The target is a bacterial ubiquitin Mut7-C domain-containing protein.

Target sequence: MEAHVQIKLFANLKKFLPETADRYPIAPGISVKDLLIQMQVPLEESKLIFVNGVKSAPEALLRGGERIGVFPPVGGG

Starting minibinder: SLEREKEELRQKIQTAKDIVNYLRENRAPSISKRNLNKLEAALNDAERKVRAAEESPEARQDEAAYMAVKDSILRGLRRAIERNLEALANQ

Computed backbone of the complex, before any changes:
């Protein structure tokens, strides 16, 4: 069964946003990291990740229906 | 170049603004209202420092001086983000 997520990318990451971002199809059980790789978003630029408004690790698993927000780094290292 | 550094600073400030707005709109259960207010205060302080740097003749004309101020501002913002989101764990 195919599931969907809502994706928001911010700042310079917006250029990776697909037209289907509001209902982006996923296989249930993939991680946020897997999703970002699939979307060709550079992982080194994916500093802050939120899933349903909660700060999350790239390893967080997705089941469908989540709202995902990704922000690039603010300051240096 | 100085113009590239100014643009980068502006973009990083905007990223911090976007983070604050996102947290406010989503009313994230993992960040307290107090910590969100502290983060917003740090953002306002950073914006004030950017304006002061842009008014400074030395910083406006000297790339090295501007870089030092930029690094200071961004380090303060990064620290504020880390401290006020540190209590958030992967869920």

All structures, and all judgments of whether a change helps, harms or preserves binding, are computed rather than measured.

## Variant 1

With A16W, N26E and L85F, predicted binding drops. Locally, the replacements look reasonable. W16 in helix 1 covers target V74, which alanine only grazes. E26 turns a hydrogen bond with target R67 into a salt bridge, and F85 in helix 4 keeps target L48 while trading K55 for F50. However, binder K12 and T15 lose contacts along target P72 to V74, including a backbone hydrogen bond. The added bulk may unseat that end of helix 1.

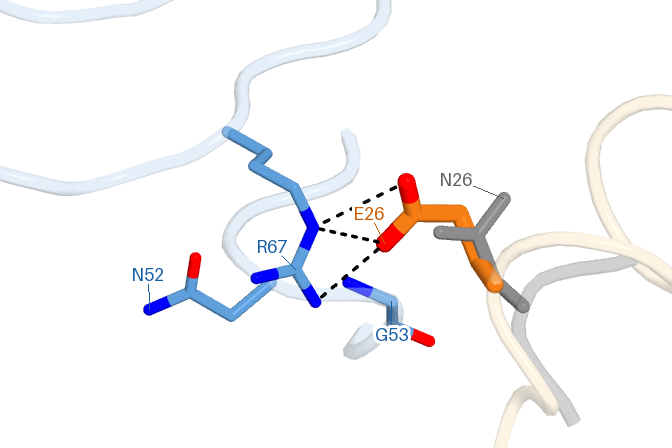
N26E near target N52, G53 and R67, with the old side chain gray, the new one orange and target residues blue. In every panel, a dashed line is a polar contact in that particular model; the text follows the consensus of the predictions, so the two can differ.

## Variant 2

The Y22W, A28T, N90W variant is predicted to bind less avidly than the working design, still the starting sequence. Binder Y22 lies against target F10, F50, G69 and F71. Tryptophan keeps these and reaches K8, R67 and I68. W90 finds target K55, while T28 gives up G53. Meanwhile, binder I19 and L85 both leave target L48, so the broader ring may gain its contacts at the expense of neighboring packing.

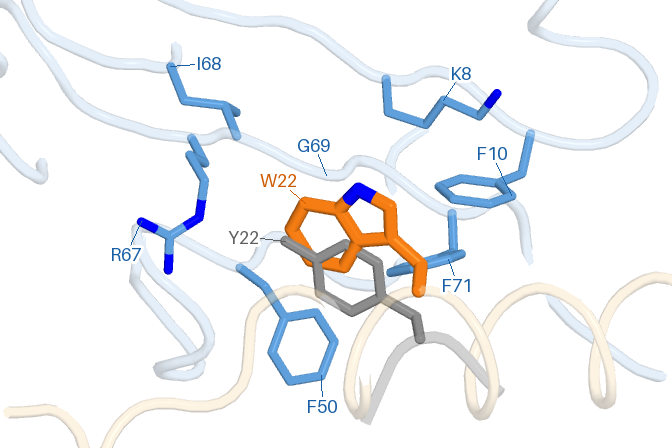
Y22W among target K8, F10, F50, R67, I68, G69 and F71.

## Variant 3

Introduced together, L23F, A28L and L77F severely impair predicted binding, and no reliable complex emerges. The original residues rest against target F50, G53 and V74, respectively. Every replacement is larger, so crowding is plausible, though its location is unclear.

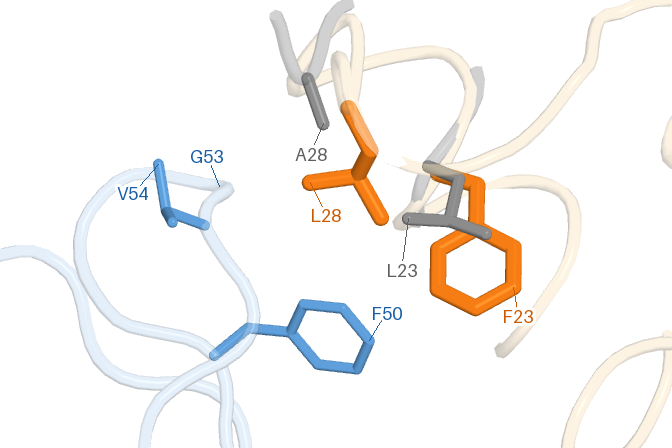
A28L and L23F beside target F50, G53 and V54.

## Variant 4

The combination of A16I, L85E and Q91N is predicted to be unfavorable for binding. I16 only brushes target V74, as alanine does, and binder position 91 stays off the interface. The clearest change is E85, which largely loses leucine's contact with target L48 and K55 and forms no salt bridge in return. A carboxylate probably suits this partly hydrophobic surface poorly. Binder K12 also loses its hydrogen bond to the backbone of target P73.

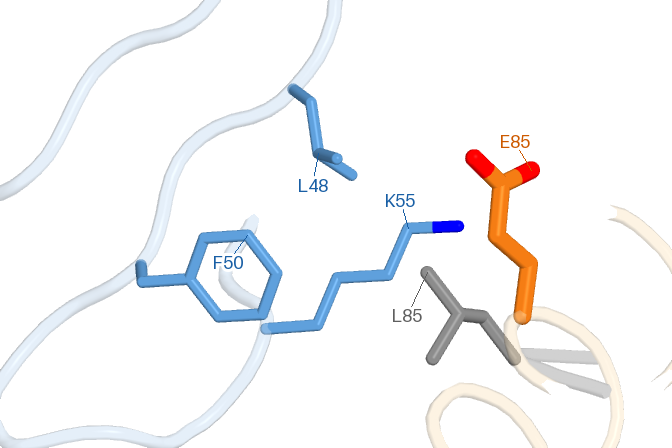
L85E near target L48, F50 and K55.

## Variant 5

With D18F, Y22Q and P29Y, modelled binding falls sharply, and the binder's placement becomes uncertain. Binder D18 originally touches target F10 and F71, and loop residue P29 touches V54. Y22Q is the natural suspect, since a flexible amide cannot offer the flat surface that tyrosine presents to the target's phenylalanines.

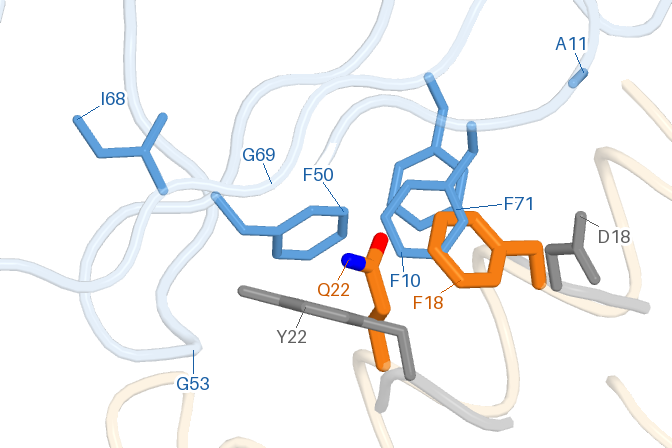
Y22Q and D18F laid onto the earlier design's pose, near target F10, F50, G69 and F71.

## Variant 6

The A16Y, R78Y, N90K variant is expected to bind far less avidly than the working design. Y16 meets target V74, Y78 keeps arginine's contact with G75, and K90 finds no stable partner. Binder I19 loses target L48. The rings may fit badly beside the target's tail, but these modest contact changes do not explain so large a decline.

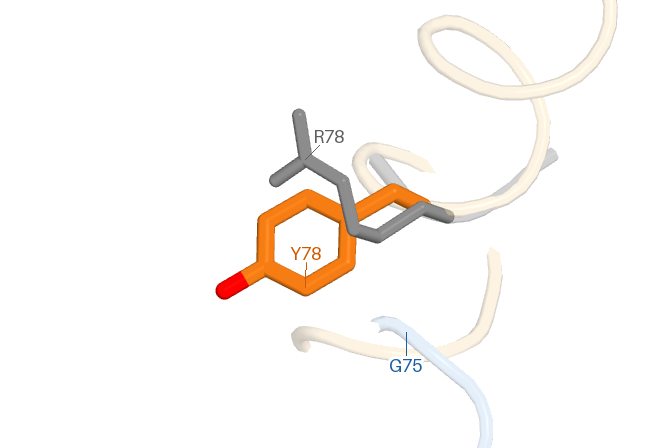
R78Y beside target G75, with the old binder laid onto the new pose.

## Variant 7

In this binder, L23F, L85I and A89V impair predicted binding. F23 retains target F50, I85 moves from L48 and K55 to F50, and V89 picks up K55. Binder I19 again loses target L48, suggesting a shifted fit. Because a complex still forms in the model, L23F alone is unlikely to account for variant 3.

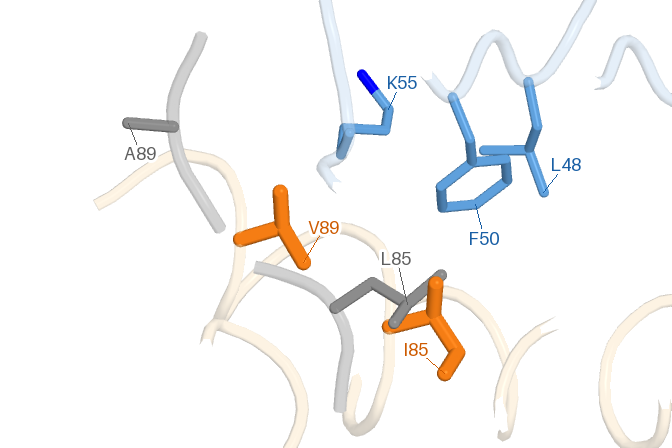
L85I and A89V near target L48, F50 and K55.

## Variant 8

Together, R78Q, L85A and E86D are favorable for predicted binding, and this becomes the working design. All sit in helix 4. Where arginine simply leans on target G75, Q78 also hydrogen-bonds to the backbone of V74 and G75. An amide suits this glycine-rich tail, which offers mostly backbone groups. A85 exchanges target L48 and K55 for F50, and D86 reaches K55, where glutamate had no lasting contact. Shorter side chains may let the helix settle closer, but the credit belongs to the set.

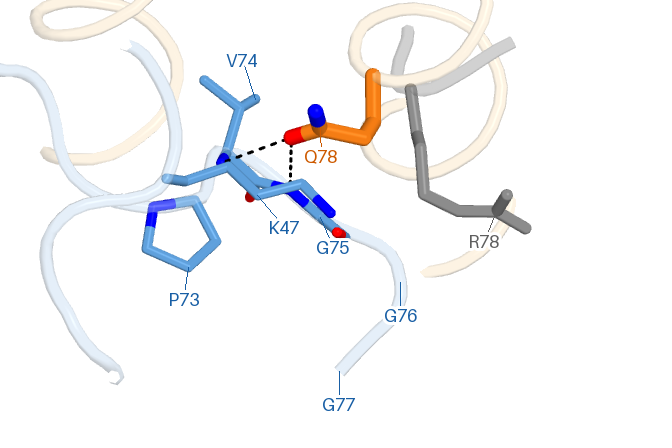
R78Q beside target K47 and the tail from P73 to G77.

## Variant 9

With K17R, V20I and Y66F, binding holds about steady in the model. These conservative replacements in helices 1 and 4 make no sustained target contact before or after, and they are not carried forward.

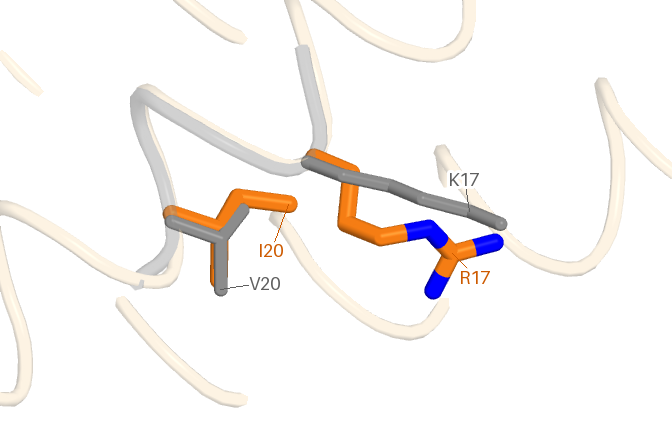
K17R and V20I, with no target residue close enough to be drawn.

## Variant 10

The I19K, Q78R, A85K variant is expected to bind much less avidly than the working design, and has no dependable pose. Binder I19 normally nestles against target L48 and F71, and A85 against F50, so both lysines bring charge to hydrophobic surfaces. Q78R also removes the amide that bonds to the target's tail.

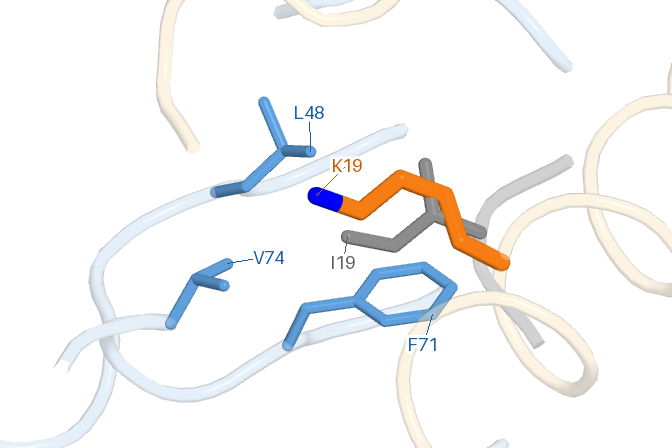
I19K near target L48, F71 and V74.

## Variant 11

Introducing I19K, Q78R and D86E greatly impairs predicted binding, again leaving the complex unresolved. Binder A85 is intact this time, while D86, which touches target K55, is lengthened. R78 and E86 both occur in the starting design, which has a defined pose. That points to I19K, probably because burying a charge against target L48 and F71 is costly.

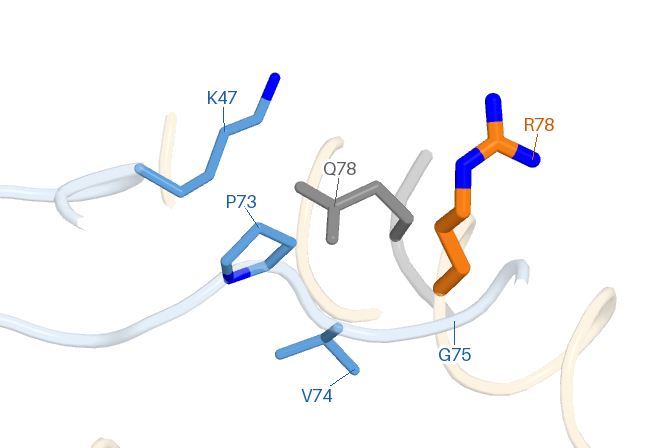
Q78R beside target K47, P73, V74 and G75.

## Variant 12

The set P29E, N35Y and A59L is predicted to favor binding and is carried forward. These positions, in a loop and helices 2 and 3, have no persistent target contact on either side of the change. Elsewhere, binder A16 gains target V74 and A85 gains K55, while I81 loosens from V74. The benefit may come indirectly through the binder's fold, as the contacts give no clear cause.

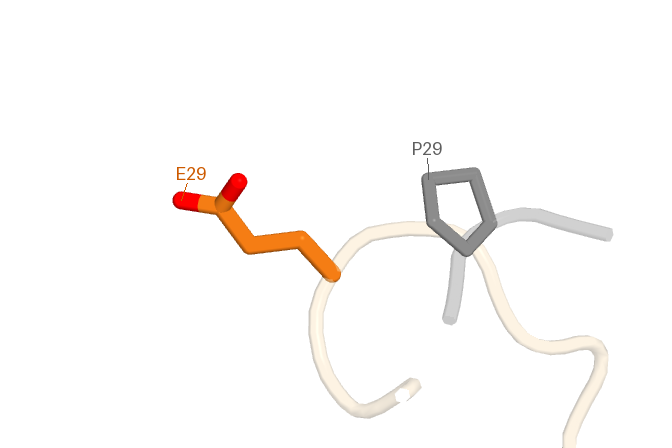
P29E, with the old binder laid onto the new pose and no target residue close enough to be drawn.

## Variant 13

With Y22P, E82H and A85M, predicted binding drops steeply, and no trustworthy pose remains. Proline removes the ring that spans target F10, F50 and F71, and probably distorts helix 1. Histidine removes the acid in the working design's salt bridge from E82 to target K47, and methionine adds bulk beside target K55. Any of these could contribute.

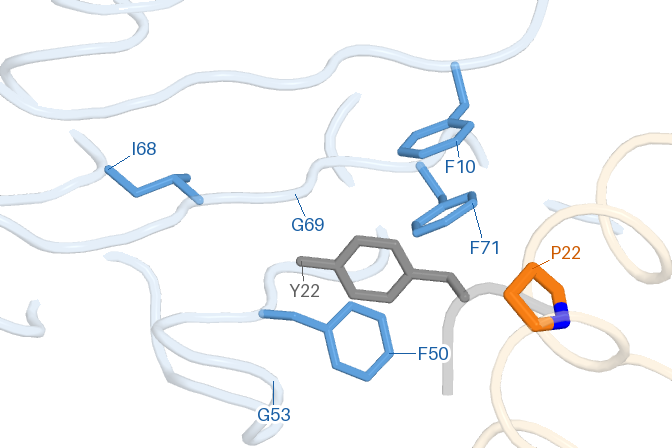
Y22P laid onto the earlier design's pose, near target F10, F50, G69 and F71.

## Variant 14

The K17R, N37A, D86E variant is expected to bind far less avidly than the working design. Binder positions 17 and 37 stay clear of the target. E86 keeps the salt bridge to target K55 but loses aspartate's snug contact with it, and binder Q78 comes away from target K47. K17R was tolerated in variant 9, so suspicion falls on the longer acid or an indirect effect of N37A. The contacts hardly account for the size of the loss.

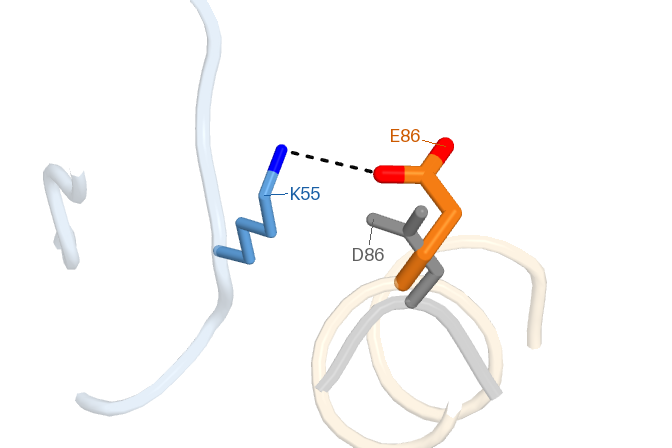
D86E beside target K55.

## Variant 15

Once introduced, I81K, E82M and A85S badly impair modelled binding, and the binder cannot be placed with confidence. Although binder I81 only skims target L48 and V74, lysine would put charge near both. M82 cannot form the salt bridge to target K47, and S85 makes the small contact with K55 more polar. Their separate effects are unknown.

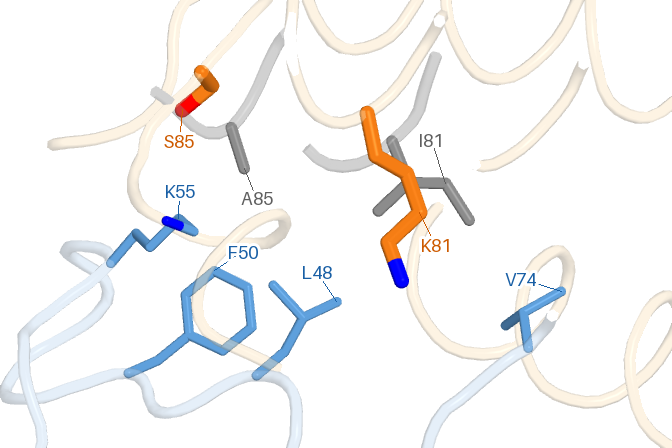
I81K and A85S laid onto the earlier design's pose, near target L48, F50, K55 and V74.

## Variant 16

Combined, T15A, A16L and D86Q are predicted to be strongly unfavorable, with no settled binding mode. Alanine trims a threonine that fits against target A11, P72 and V74, leucine enlarges its neighbor beside V74, and glutamine removes the charge paired with target K55. Both helices of the interface are probably disturbed.

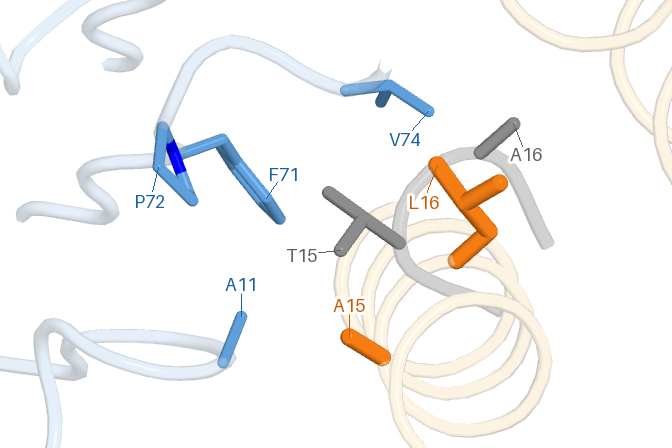
T15A and A16L near target A11, F71, P72 and V74.

## Variant 17

With T15Q, R27S and Q78E, binding falls a long way in the model. Q15 keeps threonine's contacts and adds hydrogen bonds to the backbone of target P72 and P73, while S27, like arginine, hardly meets G53. E78 still bonds to the target's tail but leaves K47. Binder E82 switches its salt bridge from target K47 to K55, and binder A16 and L77 lose target V74. The new hydrogen bonds apparently do not compensate for this rearrangement.

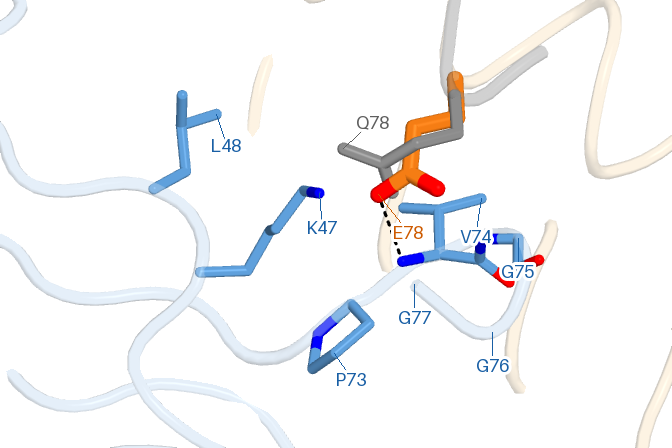
Q78E near target K47, L48 and the tail from P73 to G77.

## Variant 18

The K38R, N44S, L88M variant is predicted to bind more avidly than the working design, and replaces it. Binder positions 38 and 44 in helix 2 and position 88 in helix 4 have no steady hold on the target before or after. The contacts do not explain the gain.

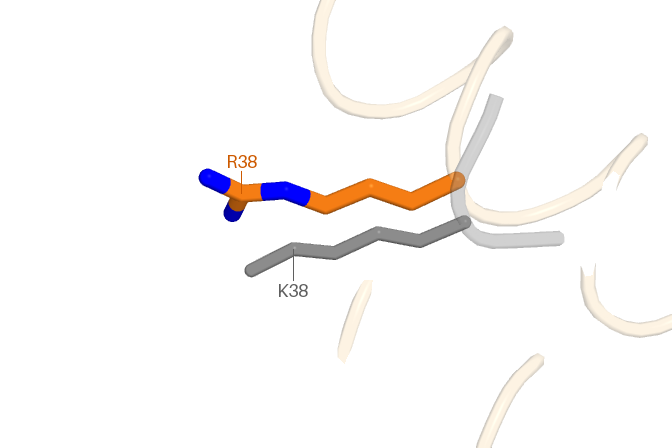
K38R, with no target residue close enough to be drawn.

## Variant 19

Introducing Y22K, E82K and A89V heavily impairs predicted binding and yields no credible complex. K22 gives up both the aromatic surface and tyrosine's hydrogen bond to the backbone of target G69. K82 turns an attraction to target K47 into a likely repulsion. V89, at the fringe near target V54 and K55, is less suspect, since variant 7 keeps a pose with it.

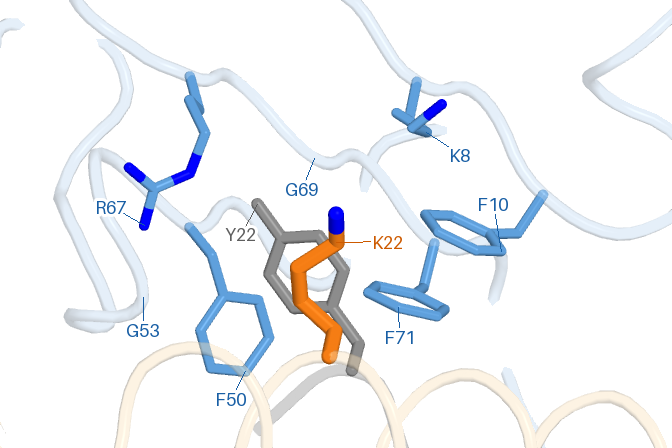
Y22K near target F10, F50, R67, G69 and F71.

## The resulting design

The best design is variant 18, which accumulates R78Q, L85A, E86D, P29E, N35Y, A59L, K38R, N44S and L88M. It has a confidently modelled interface and is predicted to bind far better than the start.

Final sequence: SLEREKEELRQKIQTAKDIVNYLRENRAESISKRYLNRLEAALSDAERKVRAAEESPELRQDEAAYMAVKDSILRGLQRAIERNADAMANQ

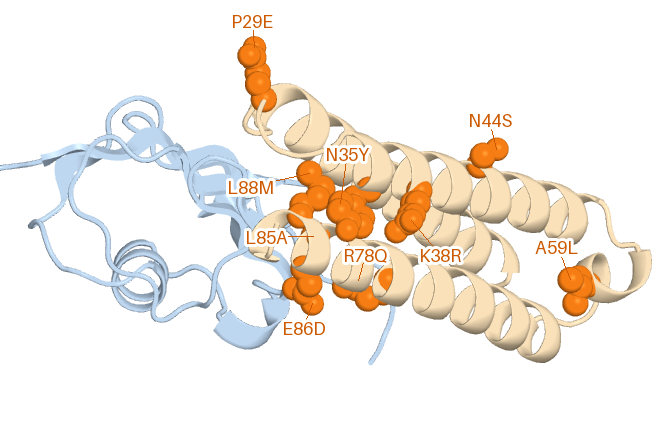
The final complex, with the target pale blue, the binder pale orange and side chains that differ from the start as orange spheres.

## What this target wants

The predictions favor an aromatic and aliphatic face on helix 1. Binder Y22 covers target F10, F50 and F71 and bonds to the backbone of G69, flanked by I19 on F71 and L23 on F50. Binder K12, T15 and a small A16 follow target P72 to V74, while D18 touches target F10 and N26 hydrogen-bonds to R67.

On helix 4, they favor L74 and L77 against target V74, a neutral amide at 78 for the tail's backbone, and alanine at 85 beside target F50 and K55. Acids pair with the target's lysines: E82 with K47 and the short D86 with K55.

The predictions argue against replacing binder Y22, enlarging A16, placing charge at 19, 81 or 85, or removing the acids at 82 and 86. Because every variant combines replacements, these preferences remain inferences. Extra contacts at one position often accompany losses elsewhere, and changes away from the interface can improve predicted binding, so the fit of the whole binder is the better guide.